Side-chain changes in a nanobody against an Amycolatopsis DUF3024 protein

The target was a DUF3024 domain-containing protein from Amycolatopsis, possibly a single domain of it.

Target sequence: MAIPELALRQIERWCAQRVPEHLRDRLRVECRVRDGVVTIVELRTDDDSEQGIAQLRFDEFGIWSMLRSDGRGGWLADPDAPVASTPPPLLSEI

Starting nanobody, numbered sequentially along the chain: QVQLVESGGGLVQAGGSLRLSCAVSGRTSSVRAVGWFRQAPGKEREFVATINWRGGNTLYADSVKGRFTISRDTAKNMVFLQMNSLKIEDTALYYCAVAGVIFGLLLKDAEAYDYWGQGTQVTVSS

In silico complex, binder last:
Amino acid sequence: MAIPELALRQIERWCAQRVPEHLRDRLRVECRVRDGVVTIVELRTDDDSEQGIAQLRFDEFGIWSMLRSDGRGGWLADPDAPVASTPPPLLSEI
Amino acid sequence: QVQLVESGGGLVQAGGSLRLSCAVSGRTSSVRAVGWFRQAPGKEREFVATINWRGGNTLYADSVKGRFTISRDTAKNMVFLQMNSLKIEDTALYYCAVAGVIFGLLLKDAEAYDYWGQGTQVTVSS
Repeated sequence: MAIPELALRQIERWCAQRVPEHLRDRLRVECRVRDGVVTIVELRTDDDSEQGIAQLRFDEFGIWSMLRSDGRGGWLADPDAPVASTPPPLLSEI
Repeated sequence: QVQLVESGGGLVQAGGSLRLSCAVSGRTSSVRAVGWFRQAPGKEREFVATINWRGGNTLYADSVKGRFTISRDTAKNMVFLQMNSLKIEDTALYYCAVAGVIFGLLLKDAEAYDYWGQGTQVTVSS
């Protein structure tokens, strides 16, 4: 199911606002969209090394869910994370 | 505003163990990682270990890997550092620190941490 445009804008705004000002020359956060999945990654500016933060997934029923990075290139379910019809409840748990 | 209070330091013989605690208070909803750093006299502050607050992933300095274990209790807003097989070179003032927005790539760098405790002294004797 295609991601609603408002939801994508909410996620993109969250990503743009994550890095405190004093670190913005060293680190950025990107969201990458593919087929109902938004992958949020952090990137080191000087060498473009990257690490996953979370995946937000929008299913066929219009429900968002979240996986967290395991710090090793994989993704894990978080049983305490909410499911929701919009991104903000999940974004607040990252 | 986040406040950090370390405890559990002291004098211990080489080969012994200590458990450090860090109590985190204030705006704890903004906490994303809690780390331990240490500083010996005449040396620069060095990274020891960090734990992601949500999800619990850990990262260790090579010098402590296998001997130290970081853990957290999110219900009590506590972070712990279990230090086993202590060596004389582990002698240092140990600080806990909080990062609010950094999720992994800079967590070994002290600059990534926004709030710091006062430190607790660990002294390892022969």

All structures were predicted, and effects on binding were computed from those models rather than measured.

1. The first variant was G104R+D109M, both in the binder's CDR3. G104 made a backbone hydrogen bond to target E42, and D109 formed a salt bridge with target R26. As far as binding goes, the pair was predicted to be roughly neutral, and the starting design remained the incumbent. R104 kept the backbone bond and lay against target Q51 and G71, while M109 only packed on R26. New packing may have offset the lost salt bridge, but the two effects could not be separated.

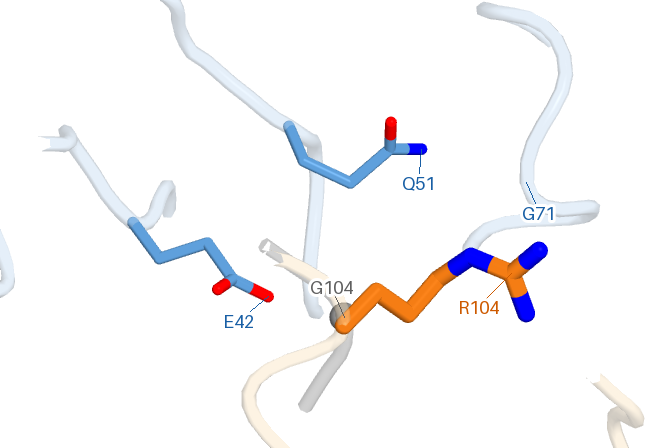
G104R beside target E42, Q51 and G71, with the old side chain gray, the new one orange and target residues blue. Only one of the repeated predictions is pictured each time, with dashes for its possible hydrogen bonds; the description keeps to bonds found in a majority of the models.

2. V101K changed a CDR3 valine that rested on target P20. Predicted binding increased, and this variant became the incumbent. The lysine lay along target R18 and hydrogen-bonded to its backbone, while binder F103 gained contacts with target R18, V19 and P20. Since lysine and arginine are both positive, the benefit probably came from reach and hydrogen bonding.

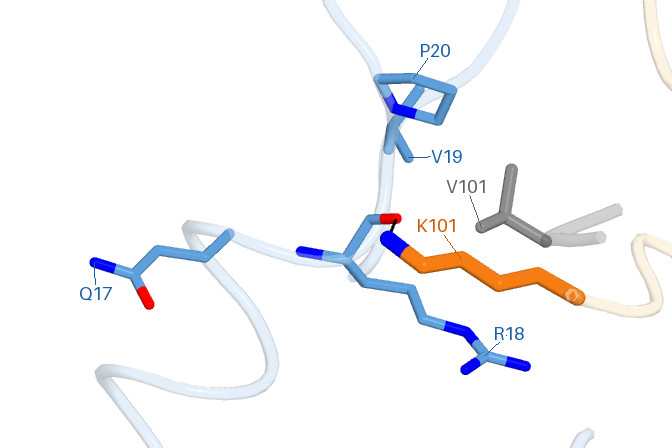
V101K with target Q17, R18, V19 and P20.

3. L105P altered a CDR3 leucine that packed against target L27, E42, L43, R44 and Q51 and made a backbone hydrogen bond to E42. The binding call was a predicted loss, so the leucine stayed. Proline still touched L27, E42 and R44 but gave up the rest. Its short ring and missing amide hydrogen likely cost both packing and the backbone bond.

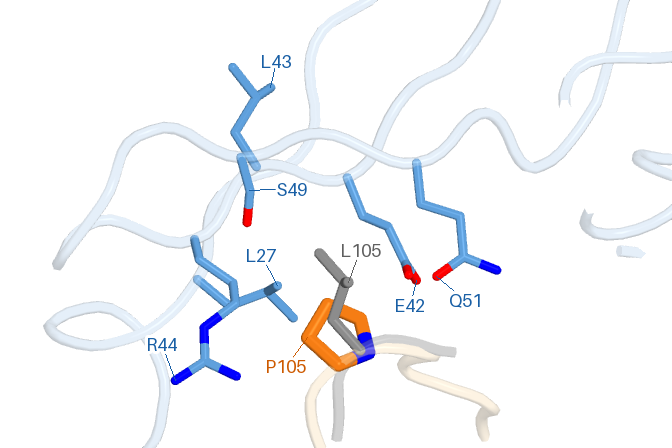
L105P among target L27, E42, L43, R44 and Q51.

4. L106F enlarged the next CDR3 leucine, which sat on target L23 and L27. For binding, the change was predicted to be detrimental and was dropped. The ring kept those partners and added target R26 and R44, but binder L105 lost touch with L27. The larger side chain may have crowded its neighbour off that hydrophobic surface.

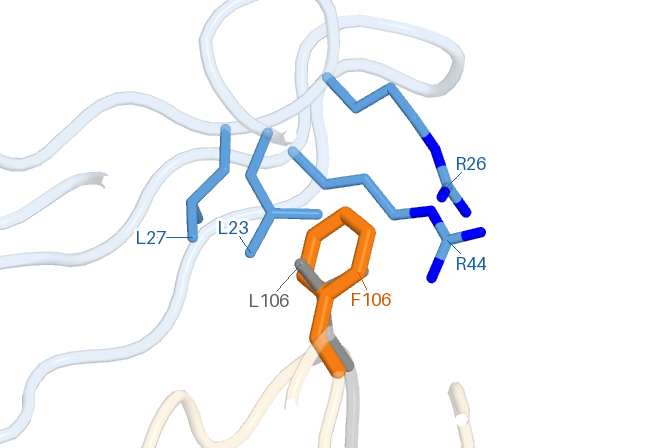
L106F with target L23, R26, L27 and R44.

5. D109Q replaced the binder aspartate that formed a salt bridge with target R26. Modelled binding decreased, and the incumbent stood. Glutamine still hydrogen-bonded to R26, but a neutral amide was apparently a poor substitute for a carboxylate facing arginine.

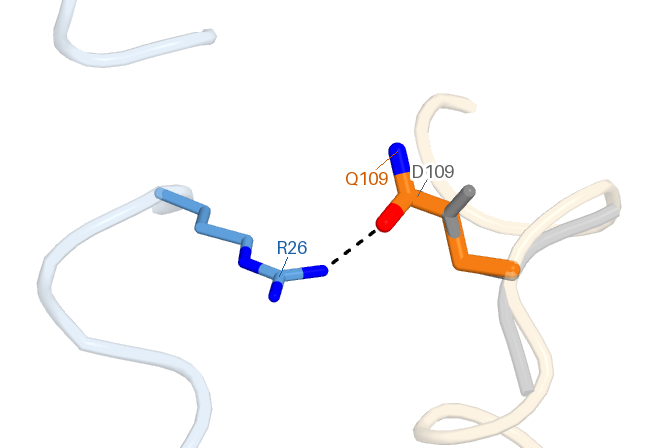
D109Q opposite target R26.

6. K101D reversed the charge of the binder lysine that packed on target R18 and bonded to its backbone. The prediction was a loss of binding, and K101 was retained. Aspartate rested on target P20 without pairing with R18, and binder F103 came away from target V19, P20 and L23. New contacts from binder N57 to target S69 and D70 did not compensate. Aspartate was probably too short, and unable to donate the hydrogen bond that lysine had supplied.

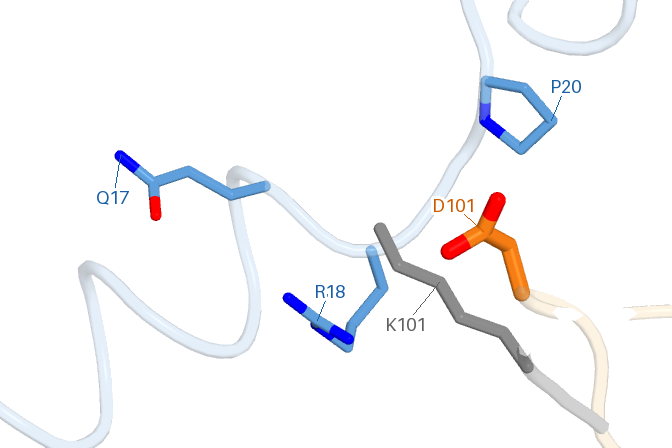
K101D near target Q17, R18 and P20.

7. A112L lengthened a CDR3 alanine that only grazed target L23. In terms of binding, it was predicted to be detrimental and was not kept. Leucine found no lasting contact with the target, and binder E111 lost its backbone hydrogen bond to target H22. The extra bulk may have shifted this end of the loop.

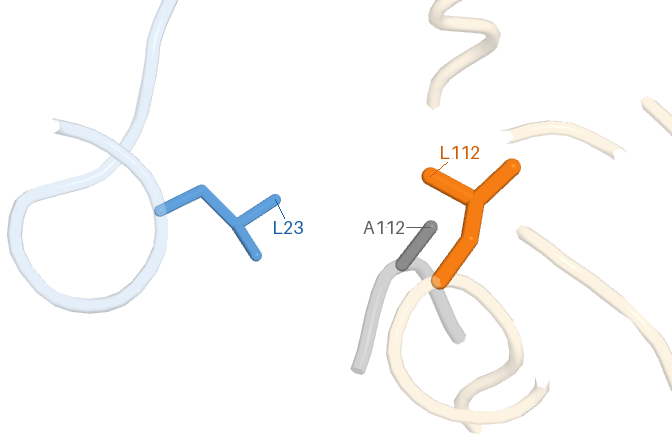
A112L near target L23.

8. L105R put a charged side chain in place of the binder leucine lodged among target L27, E42, L43, R44 and Q51. Predicted binding fell sharply, leaving the incumbent in place. The complex could not be modelled with confidence, so no new contacts could be trusted. Plausibly, a partly hydrophobic site bordered by R44 was a poor home for a long cation.

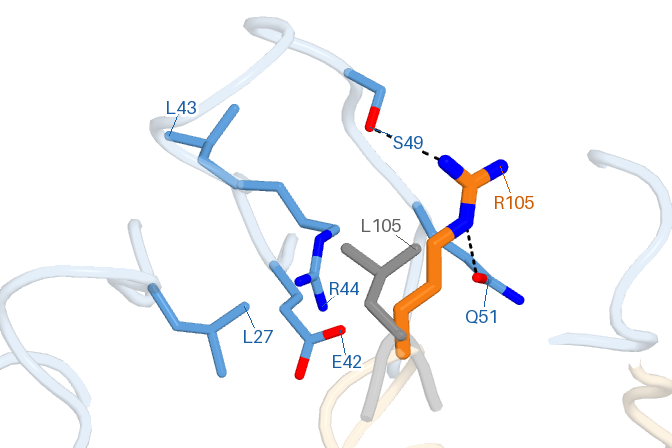
L105R at the site formed by target L27, E42, L43, R44 and Q51.

9. R54K changed a CDR2 arginine that formed a salt bridge with target E93, hydrogen-bonded to its backbone and lay near the like-charged target R68. The call was essentially no change in predicted binding, and R54 stayed. Lysine lost the backbone bond but kept the salt bridge, still close to R68. Either positive side chain seemed to serve.

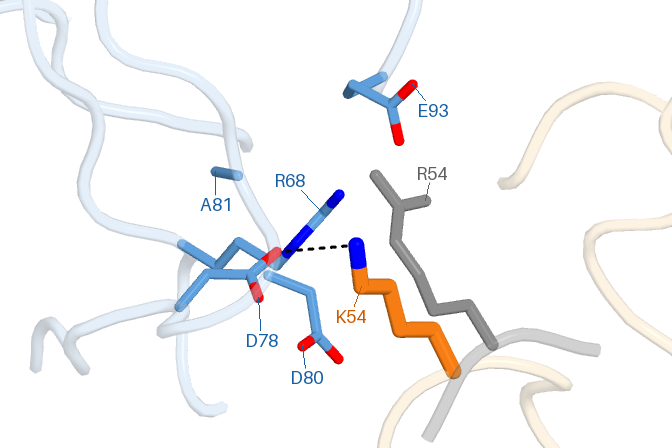
R54K with target R68, D78, D80 and E93.

10. L105N swapped the binder leucine that contacted target L27, E42, L43, R44 and Q51 for a polar residue of similar size. Its predicted effect on binding was strongly detrimental, and it was discarded. No reliable binding arrangement emerged. Together with proline and arginine, this suggested that the site depended on leucine's hydrophobic side chain as well as its backbone bond.

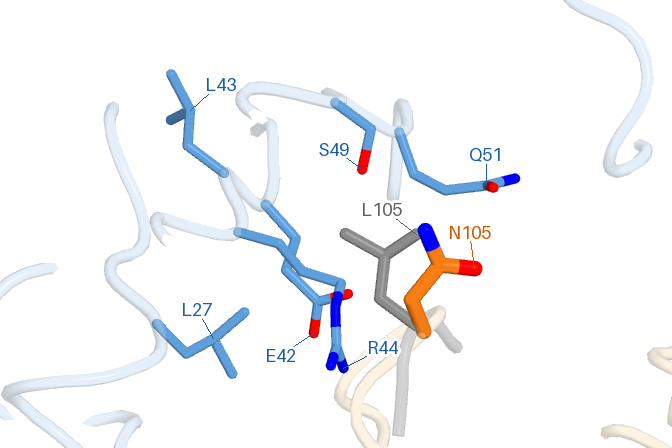
L105N with target L27, E42, L43, R44 and Q51.

11. F103Y added a hydroxyl to the CDR3 ring that packed on target R18, V19, P20, L23 and L27. Computed binding decreased, and phenylalanine was kept. Tyrosine hydrogen-bonded to the backbone of R18 but lost V19. Binder K101 meanwhile lost its own bond to that backbone, and binder E111 its bond to target H22. The hydroxyl seemed to displace existing interactions rather than add to them.

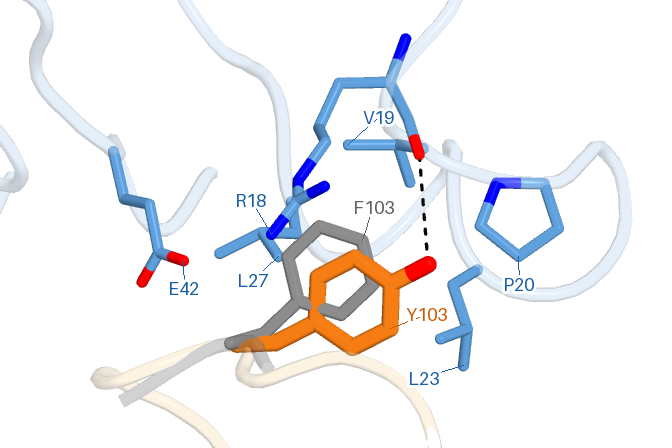
F103Y among target R18, V19, P20, L23 and L27.

12. G104A added a methyl group to the binder glycine whose backbone bonded to target E42. The binding call was a predicted gain, and this variant became the incumbent. The bond persisted, and binder F103 now also touched E42, although that contact had appeared in poorer variants too. Alanine may have helped by stiffening the loop in its bound shape.

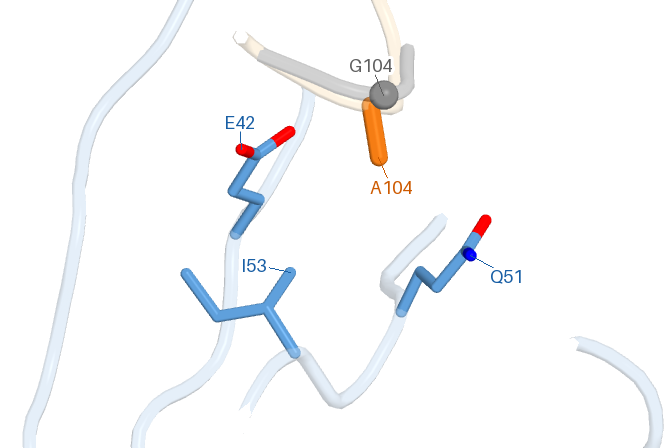
G104A beside target E42, Q51 and I53.

13. A33L+G100K combined a CDR1 change with a CDR3 change, at positions that made no consistent contact with the target. For binding, the pair was predicted to be beneficial, and both were carried forward. Neither new side chain settled on the target. However, binder R32 gained a hydrogen bond to the backbone of target I94, binder I102 gained a backbone bond to target R18, and binder D109 packed on target R26. The effect was probably indirect, through loop positioning, and could not be assigned to either change alone.

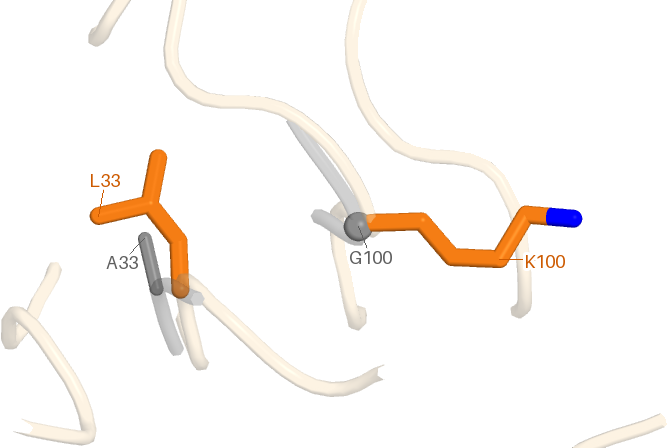
A33L+G100K, with no target residue close enough to be drawn.

14. G55S+N57D altered two CDR2 residues, neither of which held a stable target contact in the incumbent. Predicted binding was about the same, and the pair was not adopted. Serine and aspartate also stayed clear of the target, which likely explained the indifference.

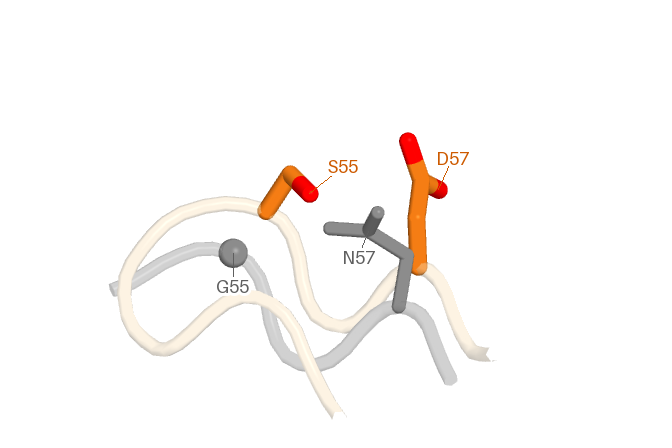
G55S+N57D, with no target residue within drawing range.

15. F103L removed the binder ring that now touched target R18, V19, P20, L23, L27 and E42. The prediction showed little change in binding, and the incumbent kept F103. Leucine retained only the contact with L27, so the contacts did not explain the tolerance. A sizeable hydrophobic group may have been enough.

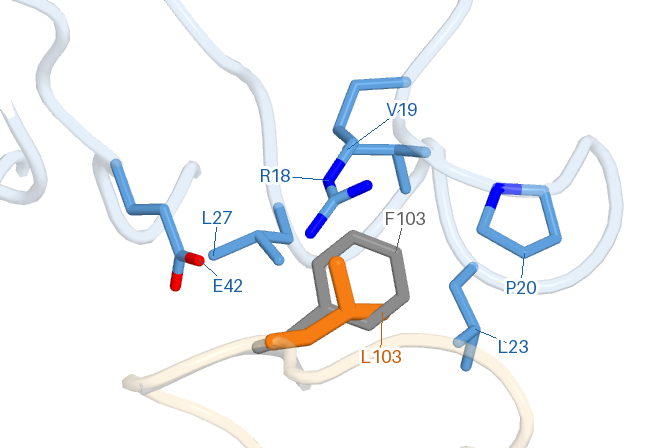
F103L with target R18, V19, P20, L23, L27 and E42.

16. K101Y+I102F introduced two aromatics into CDR3. K101 packed on target R18, despite their like charges, and bonded to its backbone; I102 bonded to R18 through its own backbone. Modelled binding suffered, and the pair was dropped. F102 preserved its backbone bond, but Y101 merely brushed R18, and binder R32 came close to that same positive residue. Losing the lysine's interactions was a plausible cause, though I102F was never tested alone.

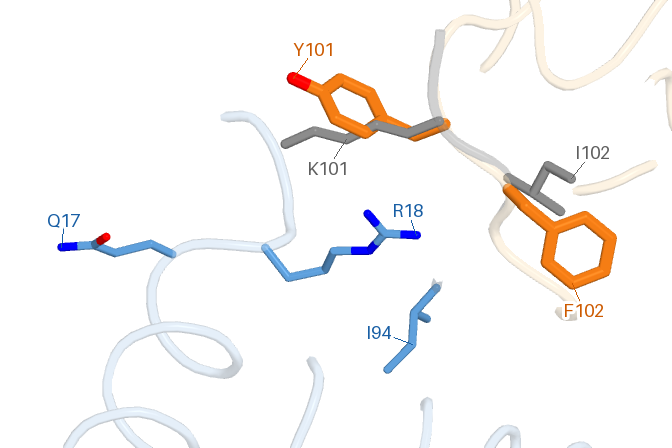
K101Y+I102F near target Q17, R18 and I94.

17. F103T placed a small polar residue where the binder's ring met target R18, V19, P20, L23, L27 and E42. Predicted binding dropped steeply, and the incumbent stood. Threonine touched only L27, as leucine had, but binder L105 also lost its packing on target R44, and binder D109 its packing on target R26. Threonine probably lacked the hydrophobic bulk to keep the loop seated.

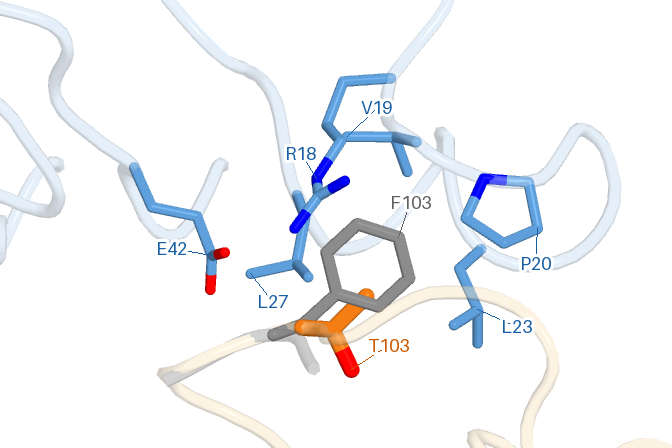
F103T with target R18, V19, P20, L23, L27 and E42.

The best design was variant 13, carrying A33L+G100K+V101K+G104A. It was predicted to bind far better than the starting nanobody, with a confidently modelled interface.

Final sequence: QVQLVESGGGLVQAGGSLRLSCAVSGRTSSVRLVGWFRQAPGKEREFVATINWRGGNTLYADSVKGRFTISRDTAKNMVFLQMNSLKIEDTALYYCAVAKKIFALLLKDAEAYDYWGQGTQVTVSS

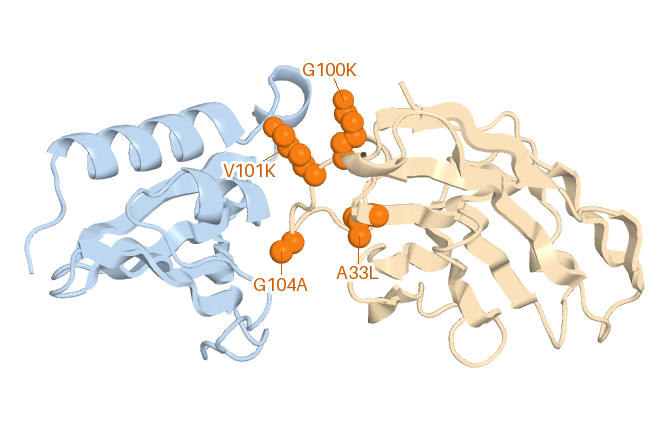
The final complex, with the target pale blue, the binder pale orange and side chains that differ from the start as orange spheres.

For this target, the predictions favored a CDR3 that laid hydrophobic side chains over target L23 and L27 and made backbone hydrogen bonds to target R18, E42 and R44. Binder positions 103 and 105 were the most sensitive. Position 103 wanted phenylalanine or leucine; tyrosine was worse and threonine much worse. Position 105 wanted leucine over proline and especially over arginine or asparagine. Alanine was preferred to glycine at 104, while extra bulk at 106 or 112 was best avoided.

Around that core, the models favored lysine at binder position 101, reaching the backbone of target R18, and aspartate at 109, which joined binder E111 in pairing with target R26. Either arginine or lysine at binder position 54 suited target E93. Binder L33 and K100 were favored as a pair, apparently supporting the interface without touching the target.